# Design review: a minibinder for pyridoxamine 5'-phosphate oxidase from Desulfurella

The target is pyridoxamine 5'-phosphate oxidase from Desulfurella.

Target sequence: MNLKEFFENAKGTGILATADSSGNVDIALYAKPFVIDEKTIAFIMLNKLSYANIQSNPKAAYMFLQENYQGKRFYLKKIKEEKDQNKINEMLRHKYDDPEVLAQEKALVYFEVEKELPILVK

Starting binder, the first template: NSPLTREEMREIILEMIKEAKPNAKPSVEFPEIEPPFTKEQLKELALEAAKAAVLFAKGDTADQVAKKLQ

Modelled complex:
Amino acid sequence: MNLKEFFENAKGTGILATADSSGNVDIALYAKPFVIDEKTIAFIMLNKLSYANIQSNPKAAYMFLQENYQGKRFYLKKIKEEKDQNKINEMLRHKYDDPEVLAQEKALVYFEVEKELPILVK
Amino acid sequence: NSPLTREEMREIILEMIKEAKPNAKPSVEFPEIEPPFTKEQLKELALEAAKAAVLFAKGDTADQVAKKLQ
């Protein structure tokens, strides 16, 4: 199953774990990403600790959980980002009209999916 | 079995980060939404995610991390 098929109708949310070079871990909640192509997803990231961590350590783990323990674990590597606020906000206007969200500095961060694993279910 | 509160989720995530790397400075970033994780689901996902992030910071590849955490 490809990334687009998996995320297109997925209902769930996830956690993104990042760390700095000393291994100081940040865990943040992230809803499903934008699917860019067969191996690339993107998150809109605010200027917070998870974003800072991936500047020096581009690898991250994203654990996405759906109902009934459905979901996937993703190991990611940052490959590029887009910081044009007008472009990013235009993407968001079709989904969000909240002025507080639109005013915050954001980056669209592109990650290559290096490994895709099923949720280990109990 | 009531849903986890924001504070309960924060505590669980912090515990799992500390389990993955005891002397690290942990951090949790919560948006205003609260996902419907059970306690068991959150513990499992947070611990694995934290361990993976630590190993990535040490320079492990995705394949190495998957092998170590299987």

Every structure and every outcome below was computed, not measured; no effect described here has been checked in an experiment.

## Candidate 1: A57F

The affinity of the A57F variant, set against the starting template, was predicted to come out far behind. A57 sat late in the binder's helix 2, where its small side chain only grazed target residues A19, D20, S21, G23 and N57. With F57 the model no longer settled on a trustworthy placement of the binder. Phenylalanine is much larger than alanine, so crowding against this part of the target is a likely reason. The template stayed as it was.

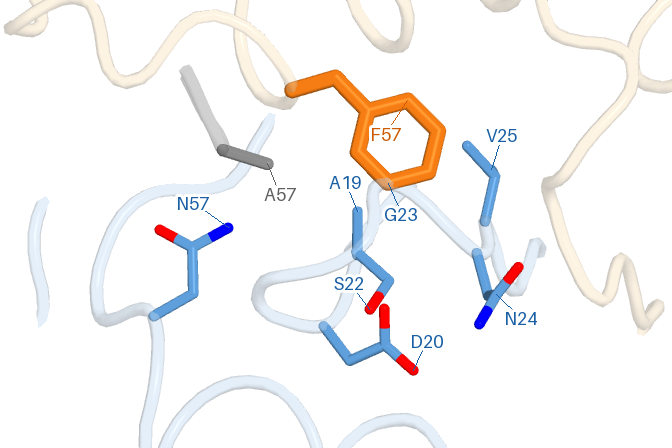
Close-up of A57F laid onto the earlier design's pose, with the old side chain in gray, the new one in orange and target residues including A19, D20, G23 and N57 in blue. These views use one predicted model apiece and draw its polar contacts as dashes; only those that persist from model to model count as bonds in the text.

## Candidate 2: P3E

P3E was evaluated for its effect on binding to the target, and the predicted call was strongly unfavorable. P3 lay in the loop at the start of the binder and held no lasting contact with the target. The edit replaced a rigid, uncharged residue with an acidic one, and the modelled complex lost its confident arrangement. With no contact at this position to lose, the interface does not explain the size of the drop. The template was kept.

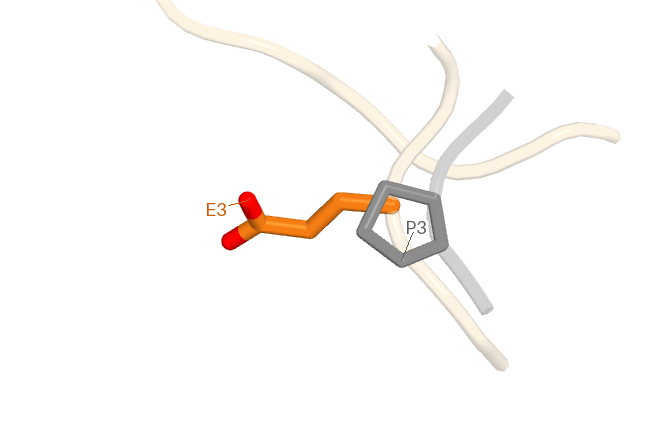
Close-up of P3E, where no target residue is close enough to be drawn.

## Candidate 3: F30K

The predicted outcome of F30K for engagement of the target was a large loss. F30 was in the loop just after the binder's short strand, and its aromatic ring rested on target L29. K30 put a charged, flexible chain there, and the binder's position could no longer be predicted with confidence. A likely reason is that lysine's charge is a poor partner for a greasy leucine. The edit was not carried forward.

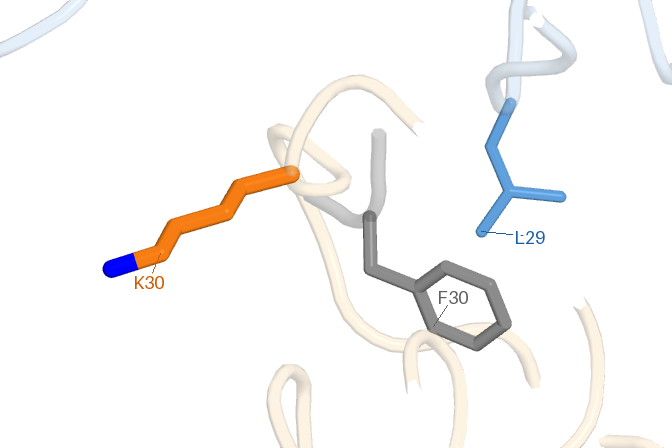
Close-up of F30K beside target residue L29.

## Candidate 4: E48P

The affinity of the E48P variant, set against the template, was predicted to come out ahead. E48, in helix 2, had lain against target M63 and R73 and formed a salt bridge with R73. P48 gave up the salt bridge but still touched both residues. Elsewhere, binder E44 came to rest on target Y69, and the backbone of binder D60 gained a hydrogen bond to target K59. Proline is usually awkward inside a helix, so the gain is not an obvious one; the new contacts nearby may have more than repaid the lost charge pair. E48P became part of the template.

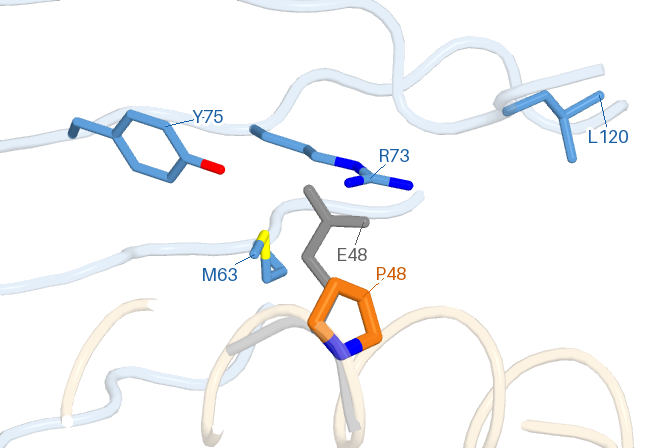
Close-up of E48P with target residues M63, R73, Y75 and L120.

## Candidate 5: E29D and A57F

E29D and A57F were evaluated together for their effect on binding to the target, and the predicted call was strongly unfavorable. E29, in the binder's strand, paired backbone to backbone with target I27 and L29. Its side chain hydrogen-bonded to S50 and to the backbone of L49 and S50, despite the like charge of D26 nearby. A57 again made only light contact. With both edits in place, no dependable complex was predicted. A57F alone had already brought a drop of this size, so the pair says little about E29D, although aspartate's shorter side chain might reach L49 and S50 less well. The template did not change.

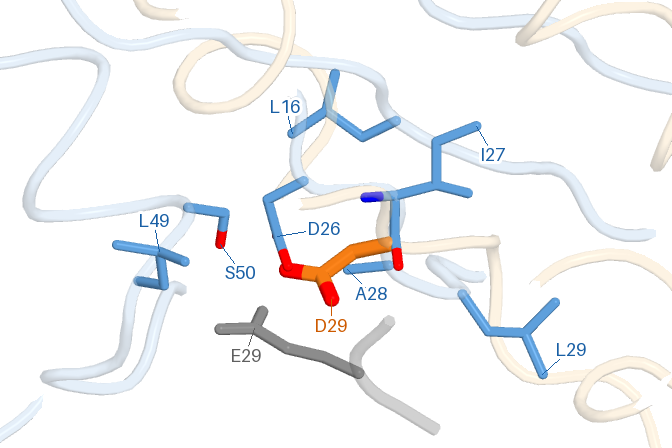
Close-up of E29D laid onto the earlier design's pose, with target residues including D26, I27, L29, L49 and S50.

## Candidate 6: K25R

The predicted outcome of K25R for engagement of the target was no real change. K25 sat in the loop leading into the binder's strand, where its backbone hydrogen-bonded to target N24 and its side chain lay against the same residue. R25 kept both contacts. That fits the chemistry: arginine and lysine are both long and positively charged, and the hydrogen bond comes from the backbone, which the edit left in place. The template kept its lysine.

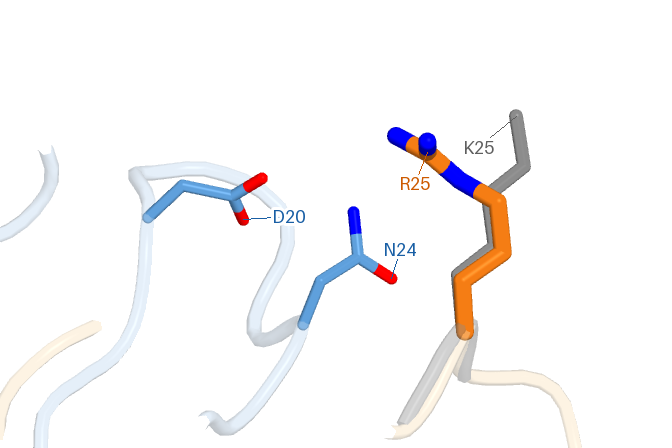
Close-up of K25R with target residues D20 and N24.

## Candidate 7: A49G

The affinity of the A49G variant, set against the template, was predicted to come out far behind. A49, on the target-facing side of helix 2, pressed its small side chain against target M63. G49 has no side chain to offer, and the model lost its confident placement of the binder. Losing that nonpolar contact probably contributed, though one methyl group seems a small cause for so large a drop. The alanine stayed.

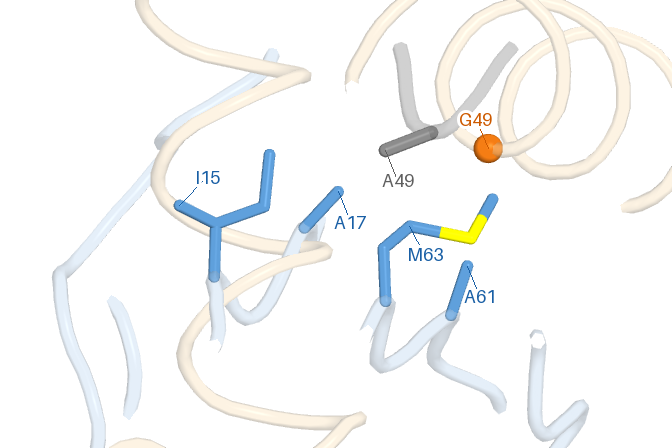
Close-up of A49G laid onto the earlier design's pose, with target residues I15, A17, A61 and M63.

## Candidate 8: E44I

E44I was evaluated for its effect on binding to the target, and the predicted call was strongly unfavorable. E44, in helix 2, rested on target Y69 in the template. I44 exchanged a charged side chain for a branched, greasy one, and the prediction no longer held the two proteins together convincingly. Isoleucine could in principle have touched the tyrosine too, so the old contact alone does not account for the result. The glutamate was retained.

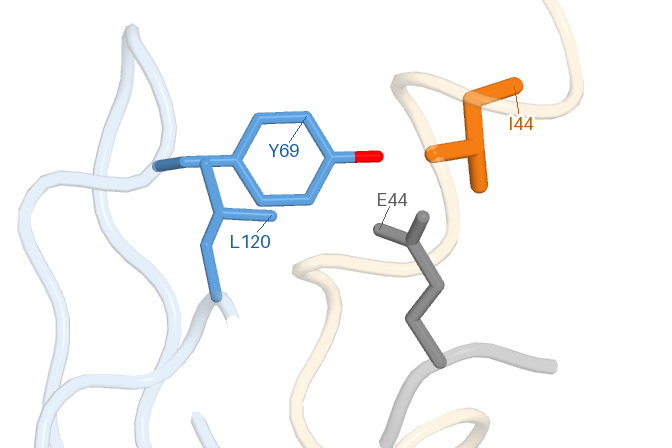
Close-up of E44I laid onto the earlier design's pose, with target residues Y69 and L120.

## Candidate 9: F30L

The predicted outcome of F30L for engagement of the target was an improvement. In the current template, F30 made only slight contact with target L29. L30 settled against it properly. Leucine is smaller than phenylalanine but still nonpolar, which probably suits a single leucine partner; the earlier lysine at this position had kept length but not greasiness. F30L joined E48P in the template.

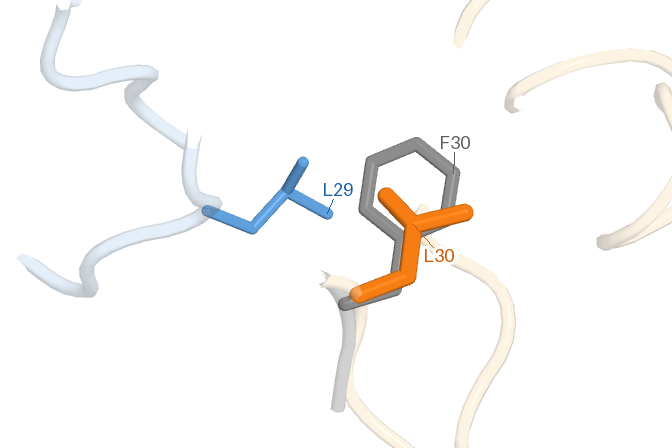
Close-up of F30L beside target residue L29.

## Candidate 10: T38I

The affinity of the T38I variant, set against the template, was predicted to come out far behind. T38 sat in the loop just before helix 2, without a lasting contact to the target. I38 replaced a small polar side chain with a larger nonpolar one, and confidence in the modelled complex collapsed. The contacts offer no explanation, since none was recorded here beforehand. The threonine remained.

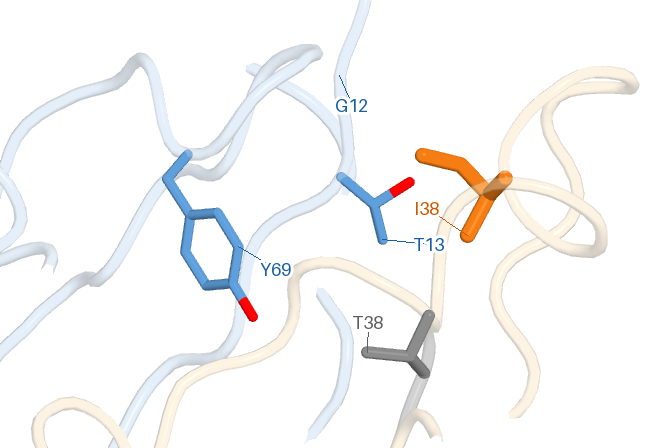
Close-up of T38I laid onto the earlier design's pose, with target residues G12, T13 and Y69.

## Candidate 11: K21N and P31G

K21N and P31G were evaluated together for their effect on binding to the target, and the predicted call was favorable. K21, in the loop after helix 1, had lain against target G23; the side chain of N21 instead hydrogen-bonded to the backbone of G23. P31, in the loop after the strand, had touched target L29, and G31 gave that up. Around them, binder E29 exchanged K48 for L49, and binder F37 let go of I15. The new polar contact at N21 may have helped, but the edits were never separated, so neither earns the credit. Both entered the template.

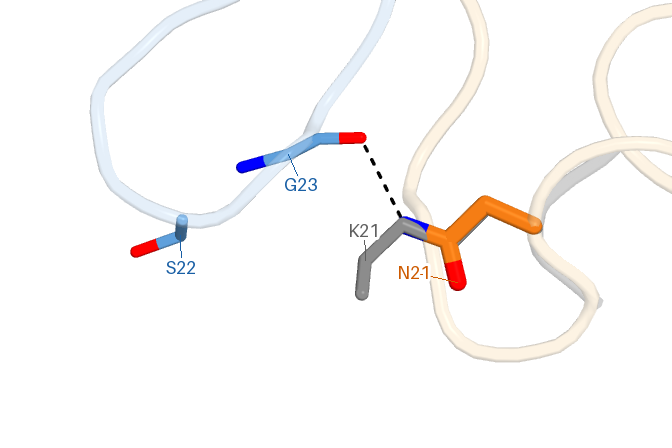
Close-up of K21N with target residues S22 and G23.

## Candidate 12: A46V

The predicted outcome of A46V for engagement of the target was no real change. A46, in helix 2, skimmed target I15 and I27. The larger V46 made firmer contact with I27. Meanwhile binder E29 swapped L49 for K48, and binder A53 lost its contact with V25. The added nonpolar surface was plausibly offset by these losses. The template kept its alanine.

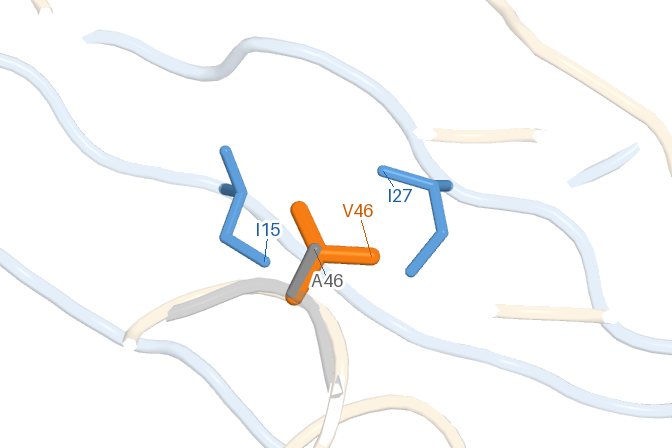
Close-up of A46V with target residues I15 and I27.

## Candidate 13: K25L and F37H

The affinity of the variant carrying K25L and F37H, set against the template, was predicted to come out far behind. L25 preserved the backbone hydrogen bond to target N24. F37, in the loop before helix 2, had covered target T13 and L65; H37 hydrogen-bonded to T13 but left L65. Binder E29 also lost L49, and binder L45 lost M63. Histidine is more polar than phenylalanine, so it may serve L65 poorly, but the two edits were not tested apart. Neither was adopted.

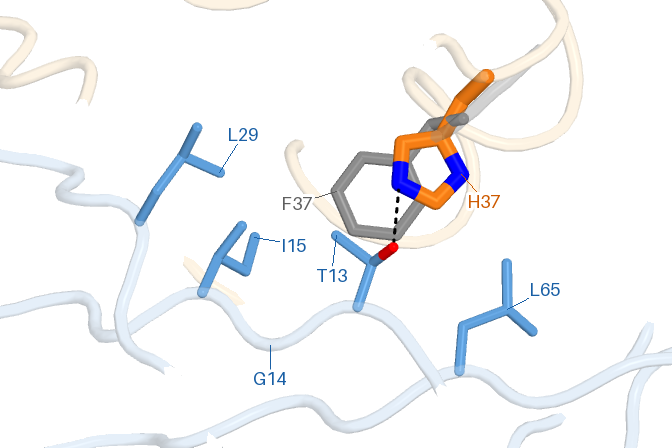
Close-up of F37H with target residues including T13, I15, L29 and L65.

## Candidate 14: E29Y

E29Y was evaluated for its effect on binding to the target, and the predicted call was neutral. Y29 kept the strand's backbone pairing with target I27 and L29. It gave up the glutamate's hydrogen bonds to L49 and S50, along with its uneasy closeness to D26, and lay against A28 and K48 instead. Binder I33 also picked up contacts with target L29 and Y30. Relief from the like charge may have balanced the lost hydrogen bonds. The glutamate stayed in the template.

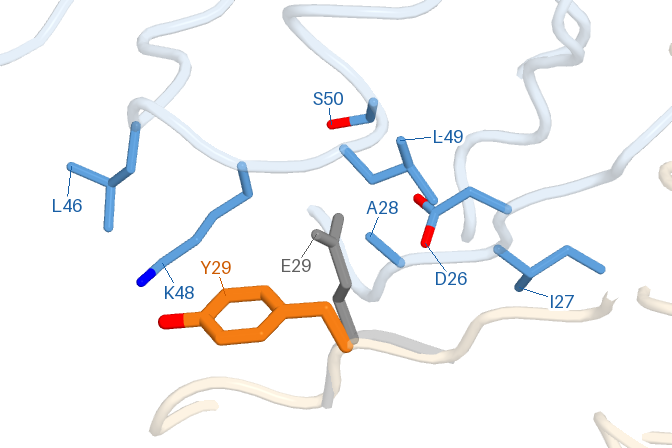
Close-up of E29Y with target residues including D26, A28, K48, L49 and S50.

## Candidate 15: A52R

The predicted outcome of A52R for engagement of the target was a large loss. A52, in helix 2, fitted its small side chain against target Y75. R52 brought a long, charged chain to the same spot, and the model could not place the binder reliably. Size is the likeliest problem where an alanine sits close to an aromatic ring. The template was left alone.

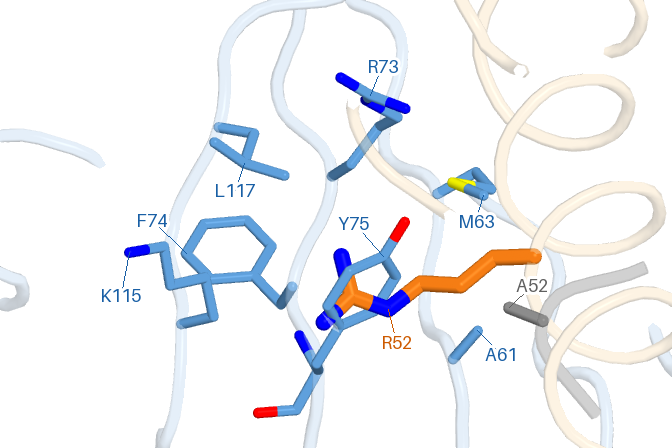
Close-up of A52R laid onto the earlier design's pose, with target residues including M63, R73, Y75 and K115.

## Candidate 16: E44F

The affinity of the E44F variant, set against the template, was predicted to come out even. E44 now rested on target V121. F44 reached Y69, I119 and L120 instead, and binder P48 regained contact with R73, while binder E29 lost L49. An aromatic side chain can evidently be modelled against this greasy patch, yet the wider contact brought no predicted gain. The glutamate stayed.

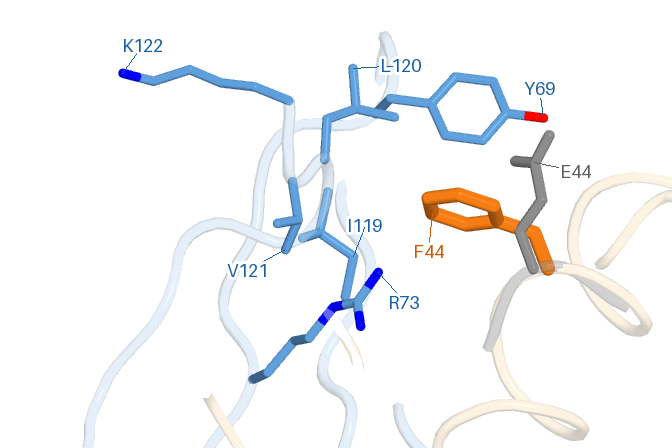
Close-up of E44F with target residues including Y69, I119, L120 and V121.

## Candidate 17: P26N

P26N was evaluated for its effect on binding to the target, and the predicted call was unfavorable, though short of a collapse. P26, in the loop beside the strand, only brushed target V25, and N26 did the same. The one recorded change was next door, where binder S27 lost its contact with D26. That may be part of the reason, but it is a thin explanation. The proline remained.

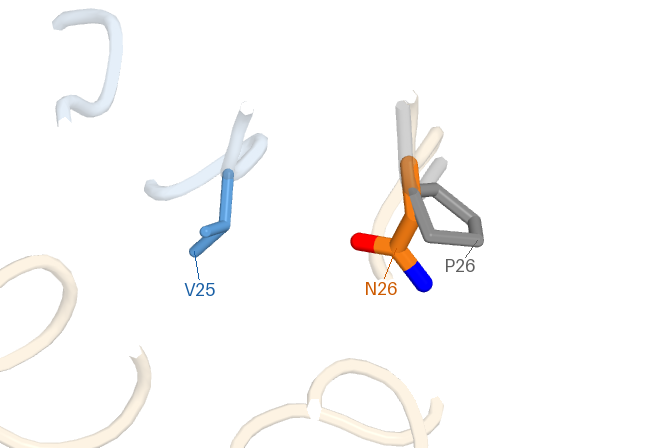
Close-up of P26N beside target residue V25.

## The resulting design

The best design carries K21N, F30L, P31G and E48P, and it was predicted to bind far better than the starting binder.

Final sequence: NSPLTREEMREIILEMIKEANPNAKPSVELGEIEPPFTKEQLKELALPAAKAAVLFAKGDTADQVAKKLQ

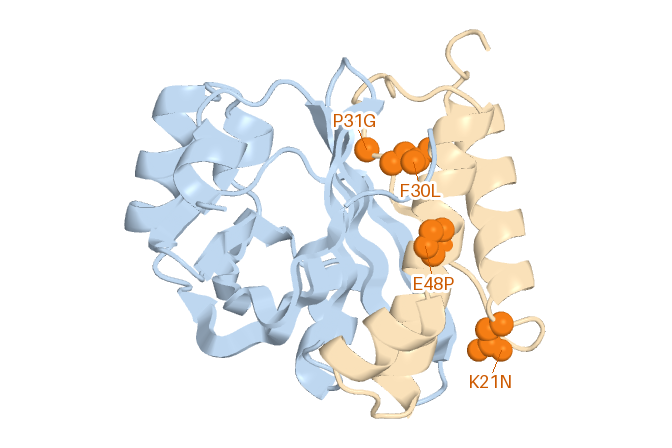
The whole final complex, with the target in pale blue, the binder in pale orange and the side chains that differ from the start shown as orange spheres.

## What this target wants from a binder

The predictions favor a binder strand that pairs with the target's edge at V25, I27 and L29, through the backbones of S27 and E29. The side chain at 29 looks negotiable: glutamate and tyrosine came out level, and aspartate was never judged alone. Next to it, position 30 favors a nonpolar side chain against L29, with leucine ahead of phenylalanine and lysine far behind.

Helix 2 carries much of the remaining contact. Alanines at 49, 52 and 53 lie close to M63, Y75 and the A17–V25 region. The predictions favor keeping alanine at 49 over glycine, and avoiding arginine at 52 and phenylalanine at 57. Position 46 tolerated valine without benefit. Larger nonpolar residues, L45 and F56, cover the greasy surface around M63, L65 and Y75, and I13 and I17 from helix 1 do the same at V25 and I27; none of these four was varied.

Charge matters less simply. Proline at 48 was favored even though it broke a salt bridge with R73, while D63 keeps one with K115 that was never challenged. At 44, glutamate and phenylalanine came out level but isoleucine failed badly, so greasiness alone is no guide there.

In the loops, asparagine at 21 is promising for its hydrogen bond to G23, but its benefit is tied up with P31G. Position 25 accepts lysine or arginine; leucine there, like histidine at 37, was seen only in a losing pair. P3, P26 and T38 are best left alone: edits there were predicted to hurt, though their contacts hardly say why.